# A minibinder at the Leu65 surface of HPr

Leu65 of the target offers a branched, nonpolar side chain near the start of a helix, in a patch that also includes Leu33, Met64 and Leu68.

The target is the phosphocarrier protein HPr from an unclassified member of Candidatus Omnitrophota, and the binder is a helical minibinder of 92 residues.

Target sequence: MDSSTLVGMVVEHAETTQAKRSITVPCRLGMHLRVAALVVTMARNFQSDIQLCSNRLCVSAKSMLGMLELAAVRGKRLSLVARGADADRAVQVIADLFESKDVLCKGELTDEEVVDGHA

Starting binder sequence: GPEEREARELMALFNLLPPDIQELMAKPPSDPGAGIELARAIAAFQKKPTKENFVAMLRAFLRFLESLIPTGDPEEARRKMNAVRMILAAVQ

Here is the predicted structure of the unmutated complex.
């Protein structure tokens, strides 16, 4: 799927790809500010368009407001879709982030520690 | 110091917003002054990145988004306003 495959130019030009994966929001407080910021920061390292979709609402994973618009709670299933030259890598990295609860949800308070309701 | 750490954190958060702001400011507001006030508040925060200036910028952003309701998709504008309110709550 890399650009070197396209250099031959005797086959149809295919510079982009699509990748799709289901993810689940792992954080107790859902897709709150810190989680959204981390996803956006990671997603912006990729050239591909990257979307997270919940029912009828699809938002760019590169959009801070979009990520917060999802209002996704813990356990919400989202469709992760990427389109572009690095789509496979983008989906892999972001899906891995959602599977890494300790990284993505770092700094969340336990039930005993909830004092100011950061969400 | 603590003020410098707060400024860095606010600046890091601010730096996530320009793509959203640029996309939205391309839309025609019902109040032409709303975009000007948002641009001024952004410039003020960039010059002096204090919590007060960040909050003022977010409030100007809410007024701008509200001005898009009559001329655009009101449900989209309201969702974005709610997202900005989440940021505002987290900073205060």
């Amino acid at each position: 799927m890399d650009s070197s495959t396209l250099v031959g130019m005797v086959v149809e030009h295919a510079e982009t790809t699509q990748a799709k994966r289901s993810i689940t929001v792992p954080c107790r407080l859902g897709m709150h500010l810190r989680v959204a910021a981390l996803v956006v920061t990671m997603a912006r390292n990729f050239q591909s368009d990257i979307q997270l979709c919940s029912n009828r609402l699809c938002v760019s994973a590169k959009s801070m407001l979009g990520m917060l618009e999802l209002a996704a709670v813990r356990g919400k299933r989202l469709s992760l879709v990427a389109r572009g030259a690095d789509a496979d890598r983008a989906v892999q990295v972001i899906a891995d982030l959602f599977e890494s609860k300790d990284v993505l949800c770092k700094g969340e308070l336990t039930d005993e520690e909830v004092v100011d309701g950061h969400a | 110091g603590p003020e410098e750490r707060e400024a860095r954190e606010l600046m890091a958060l601010f730096n996530l917003l320009p793509p959203d702001i640029q996309e939205l400011m391309a839309k025609p507001p019902s109040d032409p002054g709303a975009g000007i006030e948002l641009a001024r508040a952004i410039a003020a925060f960039q010059k002096k990145p204090t919590k007060e200036n960040f909050v003022a910028m977010l409030r100007a952003f809410l007024r701008f988004l509200e001005s898009l309701i009559p001329t655009g998709d009101p449900e989209e504008a309201r969702r974005k306003m709610n997202a900005v309110r989440m940021i505002l709550a987290a900073v205060q």

In the starting complex, target Leu65 lies among Asp20 from the binder's first helix, Phe61 from its third, and Ala83 and Val84 from its fourth. The target's polar residues Ser63, Arg44 and Glu69 border the patch. All structures here are computed, and each effect on binding is judged from the modelled interface rather than measured.

## 1. V84I

V84I is predicted to impair binding severely compared with the starting design. Binder Val84, in the fourth helix, rests against target Leu65. Isoleucine keeps the branching and nonpolar character of valine and adds one carbon, yet the candidate cannot be placed reliably on the target. One inference is that the space beside Leu65 is already full, so that even a conservative enlargement disturbs the fit. Val84 stays.

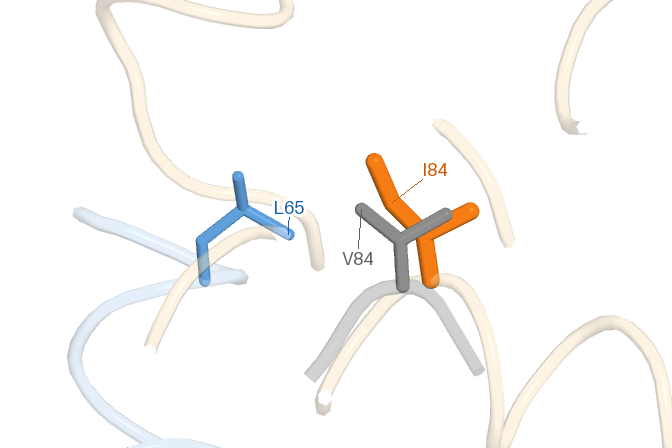
V84I laid onto the earlier design's pose beside target Leu65, with the old side chain in gray, the new one in orange and the target in blue. These views use one predicted model apiece and draw its polar contacts as dashes; the text counts only contacts that most of the models share.

## 2. L13M

The L13M variant is expected to bind about as well as the starting design. Binder Leu13, in the first helix, touches target Leu33, and methionine preserves that contact. The two side chains are similar in volume, and this spot seems to accept a flexible, unbranched chain as readily as a branched one. With nothing gained, leucine is retained.

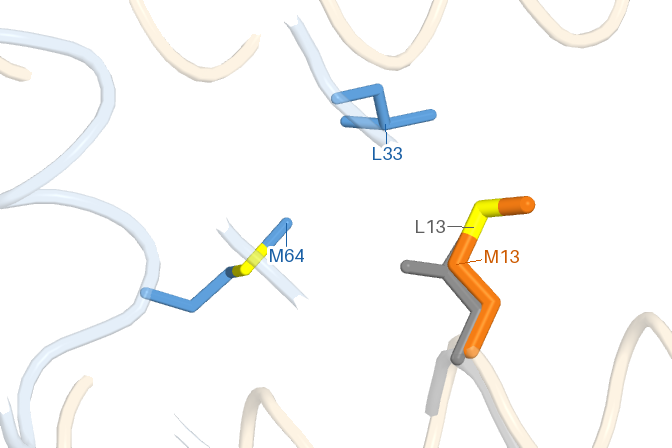
L13M with target Leu33 and Met64.

## 3. F61Y

In the prediction, F61Y seems to hurt binding badly. Binder Phe61 reaches from the third helix to target Leu65, whereas the tyrosine candidate has no dependable bound arrangement. The only addition is a hydroxyl at the tip of the ring. A buried hydroxyl needs both room and a hydrogen-bond partner to replace water, and this nonpolar setting may supply neither. The substitution is dropped.

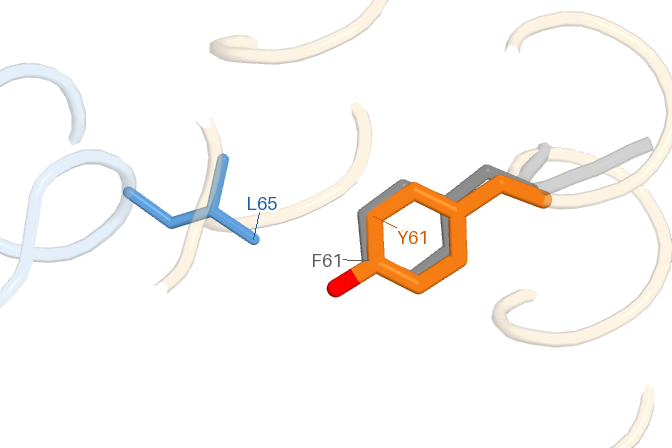
F61Y superimposed on the earlier design's pose, with target Leu65.

## 4. D20T

The binder with D20T is expected to bind far less avidly than the starting design. Binder Asp20, in the first helix, lies against target Ser63 and Leu65 and forms hydrogen bonds to Ser63 and to the backbone of Met64 and Leu65. A carboxylate suits this place because the first turn of a helix exposes backbone NH groups that lack partners within the helix.

Threonine keeps the bond to Ser63 and the contact with Leu65 but loses both backbone bonds. Elsewhere, binder Ala83 parts from target Leu65, while binder Asn15, Leu17 and Lys80 make new contacts with target Arg44, Leu65 and Glu69, respectively. These gains apparently cannot make up for a short, neutral side chain that fails to cap the helix. Asp20 is kept.

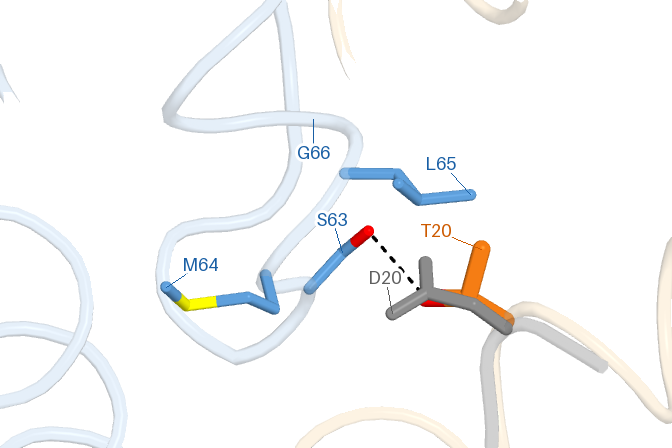
D20T with target Ser63, Met64, Leu65 and Gly66.

## 5. L38F

The computed result for L38F is improved binding. Position 38 lies in the binder's second helix, and neither leucine nor phenylalanine makes a lasting contact with the target there, so the contacts do not explain the gain. The larger ring might improve packing within the binder, though that is conjecture. This candidate becomes the best design so far, and Phe38 is carried forward.

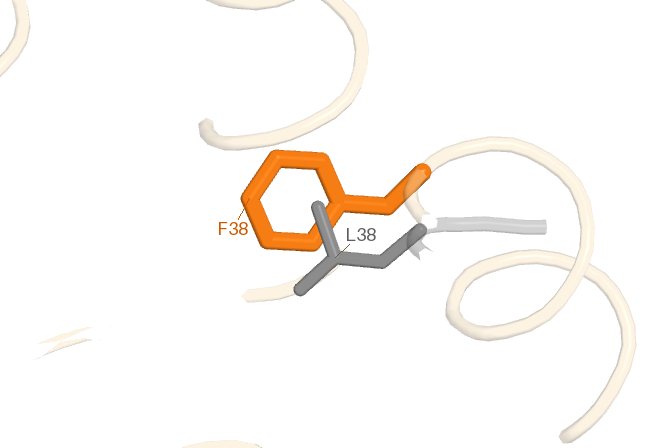
L38F, with no target residue near enough to be drawn.

## 6. I87N

The I87N variant is predicted to bind much less tightly than the best design so far. Binder Ile87, in the fourth helix, spans target Leu33 and Leu68, joining two parts of the nonpolar patch. With asparagine, no trustworthy complex emerges. Leucine side chains offer an amide no hydrogen bonds, so the substitution probably sacrifices hydrophobic packing and adds a cost for removing water. Isoleucine remains.

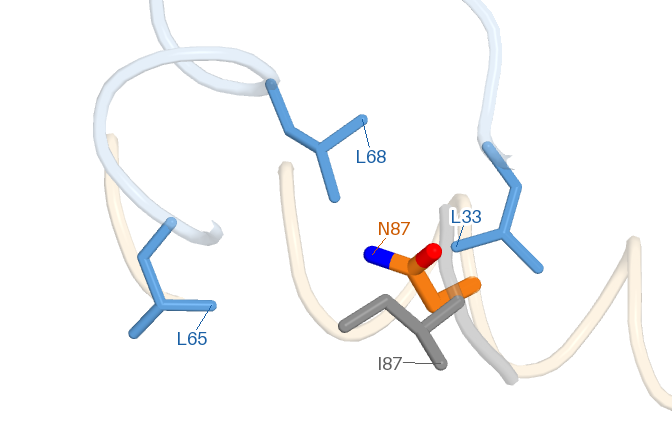
I87N laid onto the earlier design's pose, with target Leu33, Leu65 and Leu68.

## 7. L16E

As modelled, L16E appears to do great harm to binding. Binder Leu16, in the first helix, sits against target Ala37 and Met64, and its backbone forms a hydrogen bond with target Arg44. The glutamate candidate has no well-defined position on the target. Although a nearby arginine could in principle pair with an acid, the leucine side chain occupies nonpolar surroundings, where a charge is likely to be costly. Leu16 is retained.

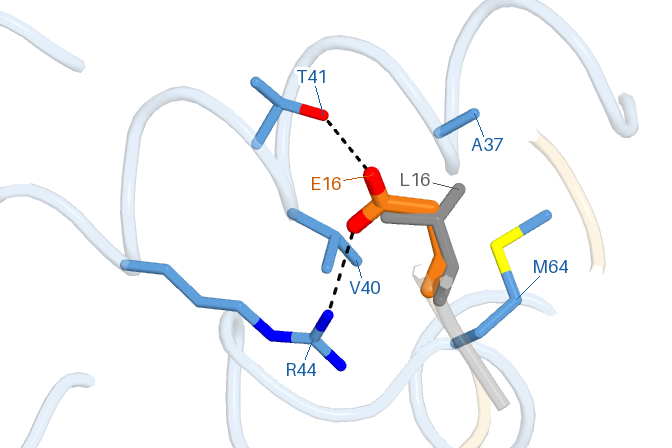
L16E with target Ala37, Val40, Thr41, Arg44 and Met64.

## 8. L24E

With L24E, the binder is expected to hold the target far more weakly than the best design so far. Binder Leu24, in the first helix, only grazes target Leu65, yet glutamate here leaves the docking uncertain. So slight a contact hardly accounts for the loss. Leucine may help hold the binder's helices together, or a charge may be unwelcome so near the hydrophobic patch. The substitution is set aside.

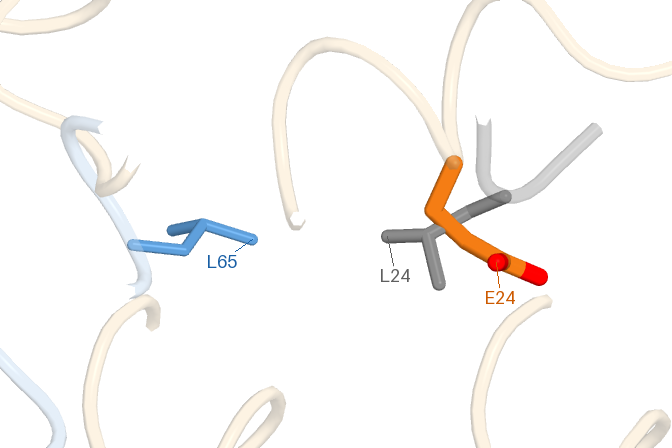
L24E superimposed on the earlier design's pose, with target Leu65.

## 9. V55K

The prediction for V55K is greatly impaired binding. Binder Val55, in the third helix, has no persistent contact with the target, and the lysine candidate yields no reliable complex. No direct contact explains this result. If valine packs inside the binder, a long, charged replacement could unsettle the fold that presents the binding surface. Val55 stays.

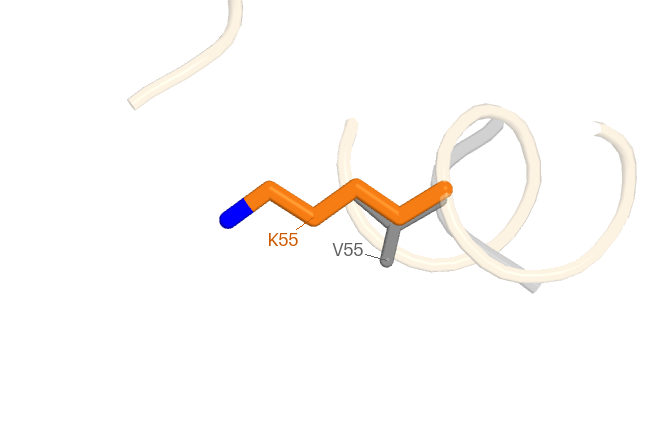
V55K laid onto the earlier design's pose, with no target residue close enough to show.

## 10. A83K

The A83K variant is expected to bind far less tightly than the best design so far. Binder Ala83, in the fourth helix, fits its methyl group against target Leu65 and Leu68. With lysine, the binder finds no convincing placement, despite the negative charge of target Glu69 nearby. Alanine probably lets the two helices approach closely, leaving little room for a long chain or for water around its charge. Alanine is kept.

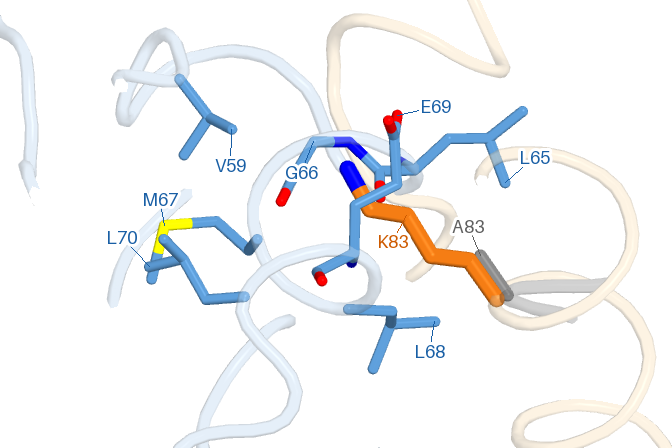
A83K on the earlier design's pose, with target residues including Leu65, Gly66, Leu68 and Glu69.

## 11. P18I

P18I seems to help binding in the computed complex. Neither proline nor isoleucine at this position in the binder's first helix holds a contact with the target. However, the neighbouring binder Leu17, already against target Met64, now reaches Leu65 too.

Proline restricts the backbone and lacks the NH used in helical hydrogen bonding, so replacing it may let this stretch settle more closely around Leu65. The candidate becomes the best design so far, carrying both Ile18 and Phe38.

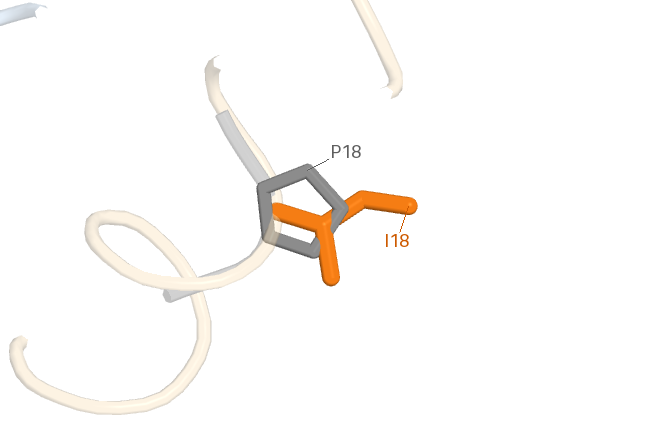
P18I, with no target residue within drawing range.

## 12. L16M

The binder with L16M is predicted to bind about as avidly as the best design so far. Methionine keeps the contact with target Ala37 and the backbone hydrogen bond to Arg44, while exchanging target Met64 for Val40. Taken with the glutamate result, this suggests that binder position 16 needs nonpolar character more than one exact shape. The substitution is not carried forward.

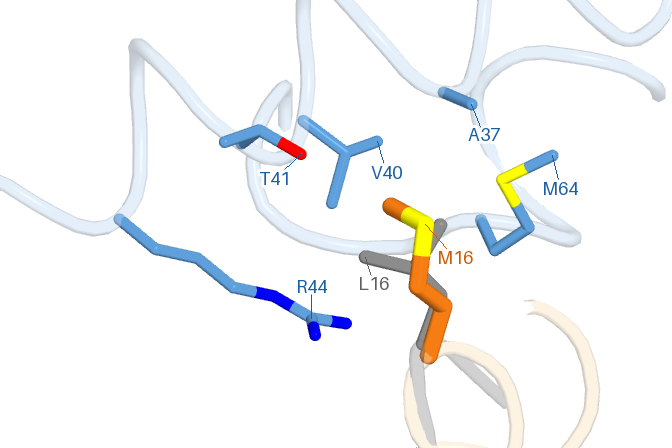
L16M with target Ala37, Val40, Thr41, Arg44 and Met64.

## 13. L13F

Computed binding is essentially unaltered by L13F. Phenylalanine at binder position 13 retains the contact with target Leu33 and adds one with Met64. There is evidently room for a ring, but touching more of the target brings no clear advantage here. Leu13 remains.

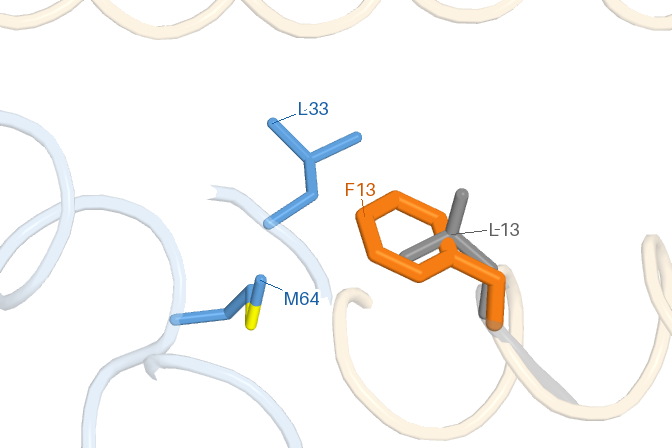
L13F with target Leu33 and Met64.

## 14. G1S

The G1S variant is expected to bind about as well as the best design so far. The binder's first residue lies in a terminal loop and makes no sustained contact with the target as either glycine or serine. A small polar addition at a presumably mobile chain end has little to act on. Glycine is retained.

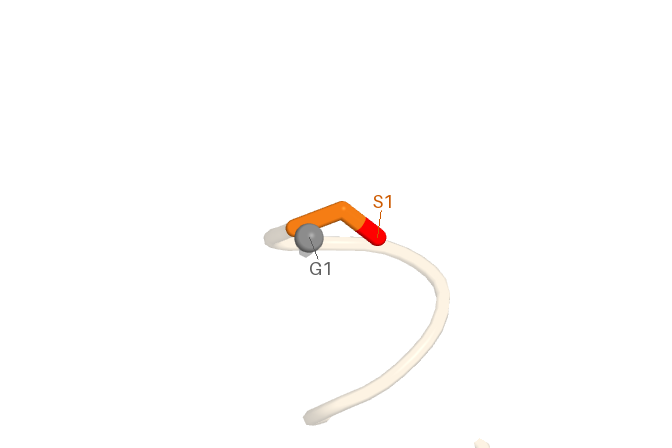
G1S, with no target residue near enough to be shown.

## 15. L13V

L13V seems to matter little for predicted binding. The shorter valine loses steady contact with target Leu33, and binder Val84 also loses its contact with target Leu65. Methionine, phenylalanine and valine all perform much like leucine, so position 13 probably contributes little. The tolerated loss at Val84 also fits the idea that isoleucine failed there through crowding. The best design so far is unchanged.

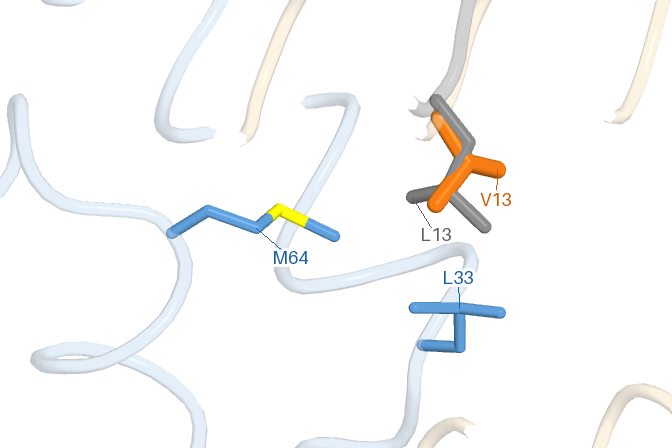
L13V with target Leu33 and Met64.

## 16. D20E

The binder with D20E is expected to bind less avidly than the best design so far. Glutamate reproduces the contacts of binder Asp20, including the hydrogen bonds to target Ser63 and the backbone of Met64 and Leu65, so contacts alone do not explain the decline. Its extra methylene may require a strained conformation, or a greater loss of freedom, to put the carboxylate in the same place. The setback is milder than with threonine, consistent with the backbone bonds being valuable. Aspartate stays.

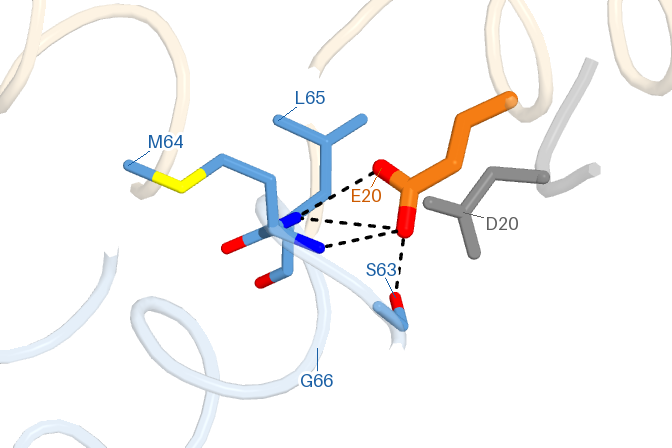
D20E with target Ser63, Met64, Leu65 and Gly66.

## 17. L17V

The modelled effect of L17V is roughly unchanged binding. Valine in this first-helix position still touches target Met64 and Leu65, although binder Ala90 loses its contact with target Leu33. A smaller nonpolar side chain appears sufficient, and the Ala90 contact seems dispensable in this candidate. Leu17 is kept.

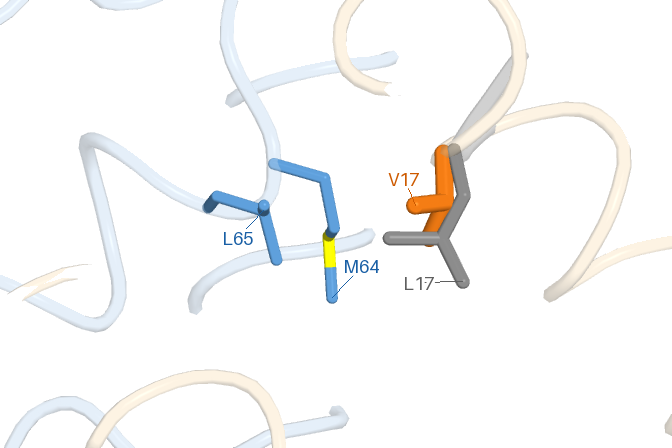
L17V with target Met64 and Leu65.

## The resulting design and what the target favors

The best design overall carries P18I and L38F. It is predicted to bind far better than the starting design, with a confidently modelled interface, although neither new side chain is in steady contact with the target.

Final binder sequence: GPEEREARELMALFNLLIPDIQELMAKPPSDPGAGIEFARAIAAFQKKPTKENFVAMLRAFLRFLESLIPTGDPEEARRKMNAVRMILAAVQ

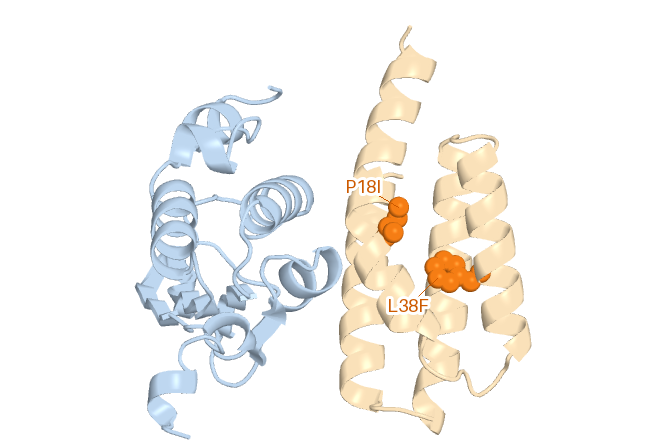
The whole final complex, with the target in pale blue, the binder in pale orange and the side chains from P18I and L38F as orange spheres.

The predictions favor a closely fitted nonpolar enclosure for target Leu65 and Leu68. On the binder, this means phenylalanine at 61, a small side chain such as alanine at 83, valine at 84, and a hydrophobic residue at 87 that also reaches target Leu33. Beside these, they favor aspartate at 20, bonded to target Ser63 and the backbone of Met64 and Leu65.

Binder position 16 does well with leucine or methionine against target Ala37, position 17 accepts leucine or valine, and position 13 tolerates every nonpolar side chain tried. Binder Arg79 and Lys80 form salt bridges with target Glu69, though no candidate tests their worth. Outside the direct contacts, isoleucine at 18 and phenylalanine at 38 are preferred, perhaps because they support the binding surface.

The predictions argue against charged or polar replacements in the hydrophobic contact area, added bulk at 83 or 84, and shortening or lengthening the side chain at 20. They also disfavor the charges tried at binder positions 24 and 55, where nonpolar residues appear to be needed even with little or no contact with the target.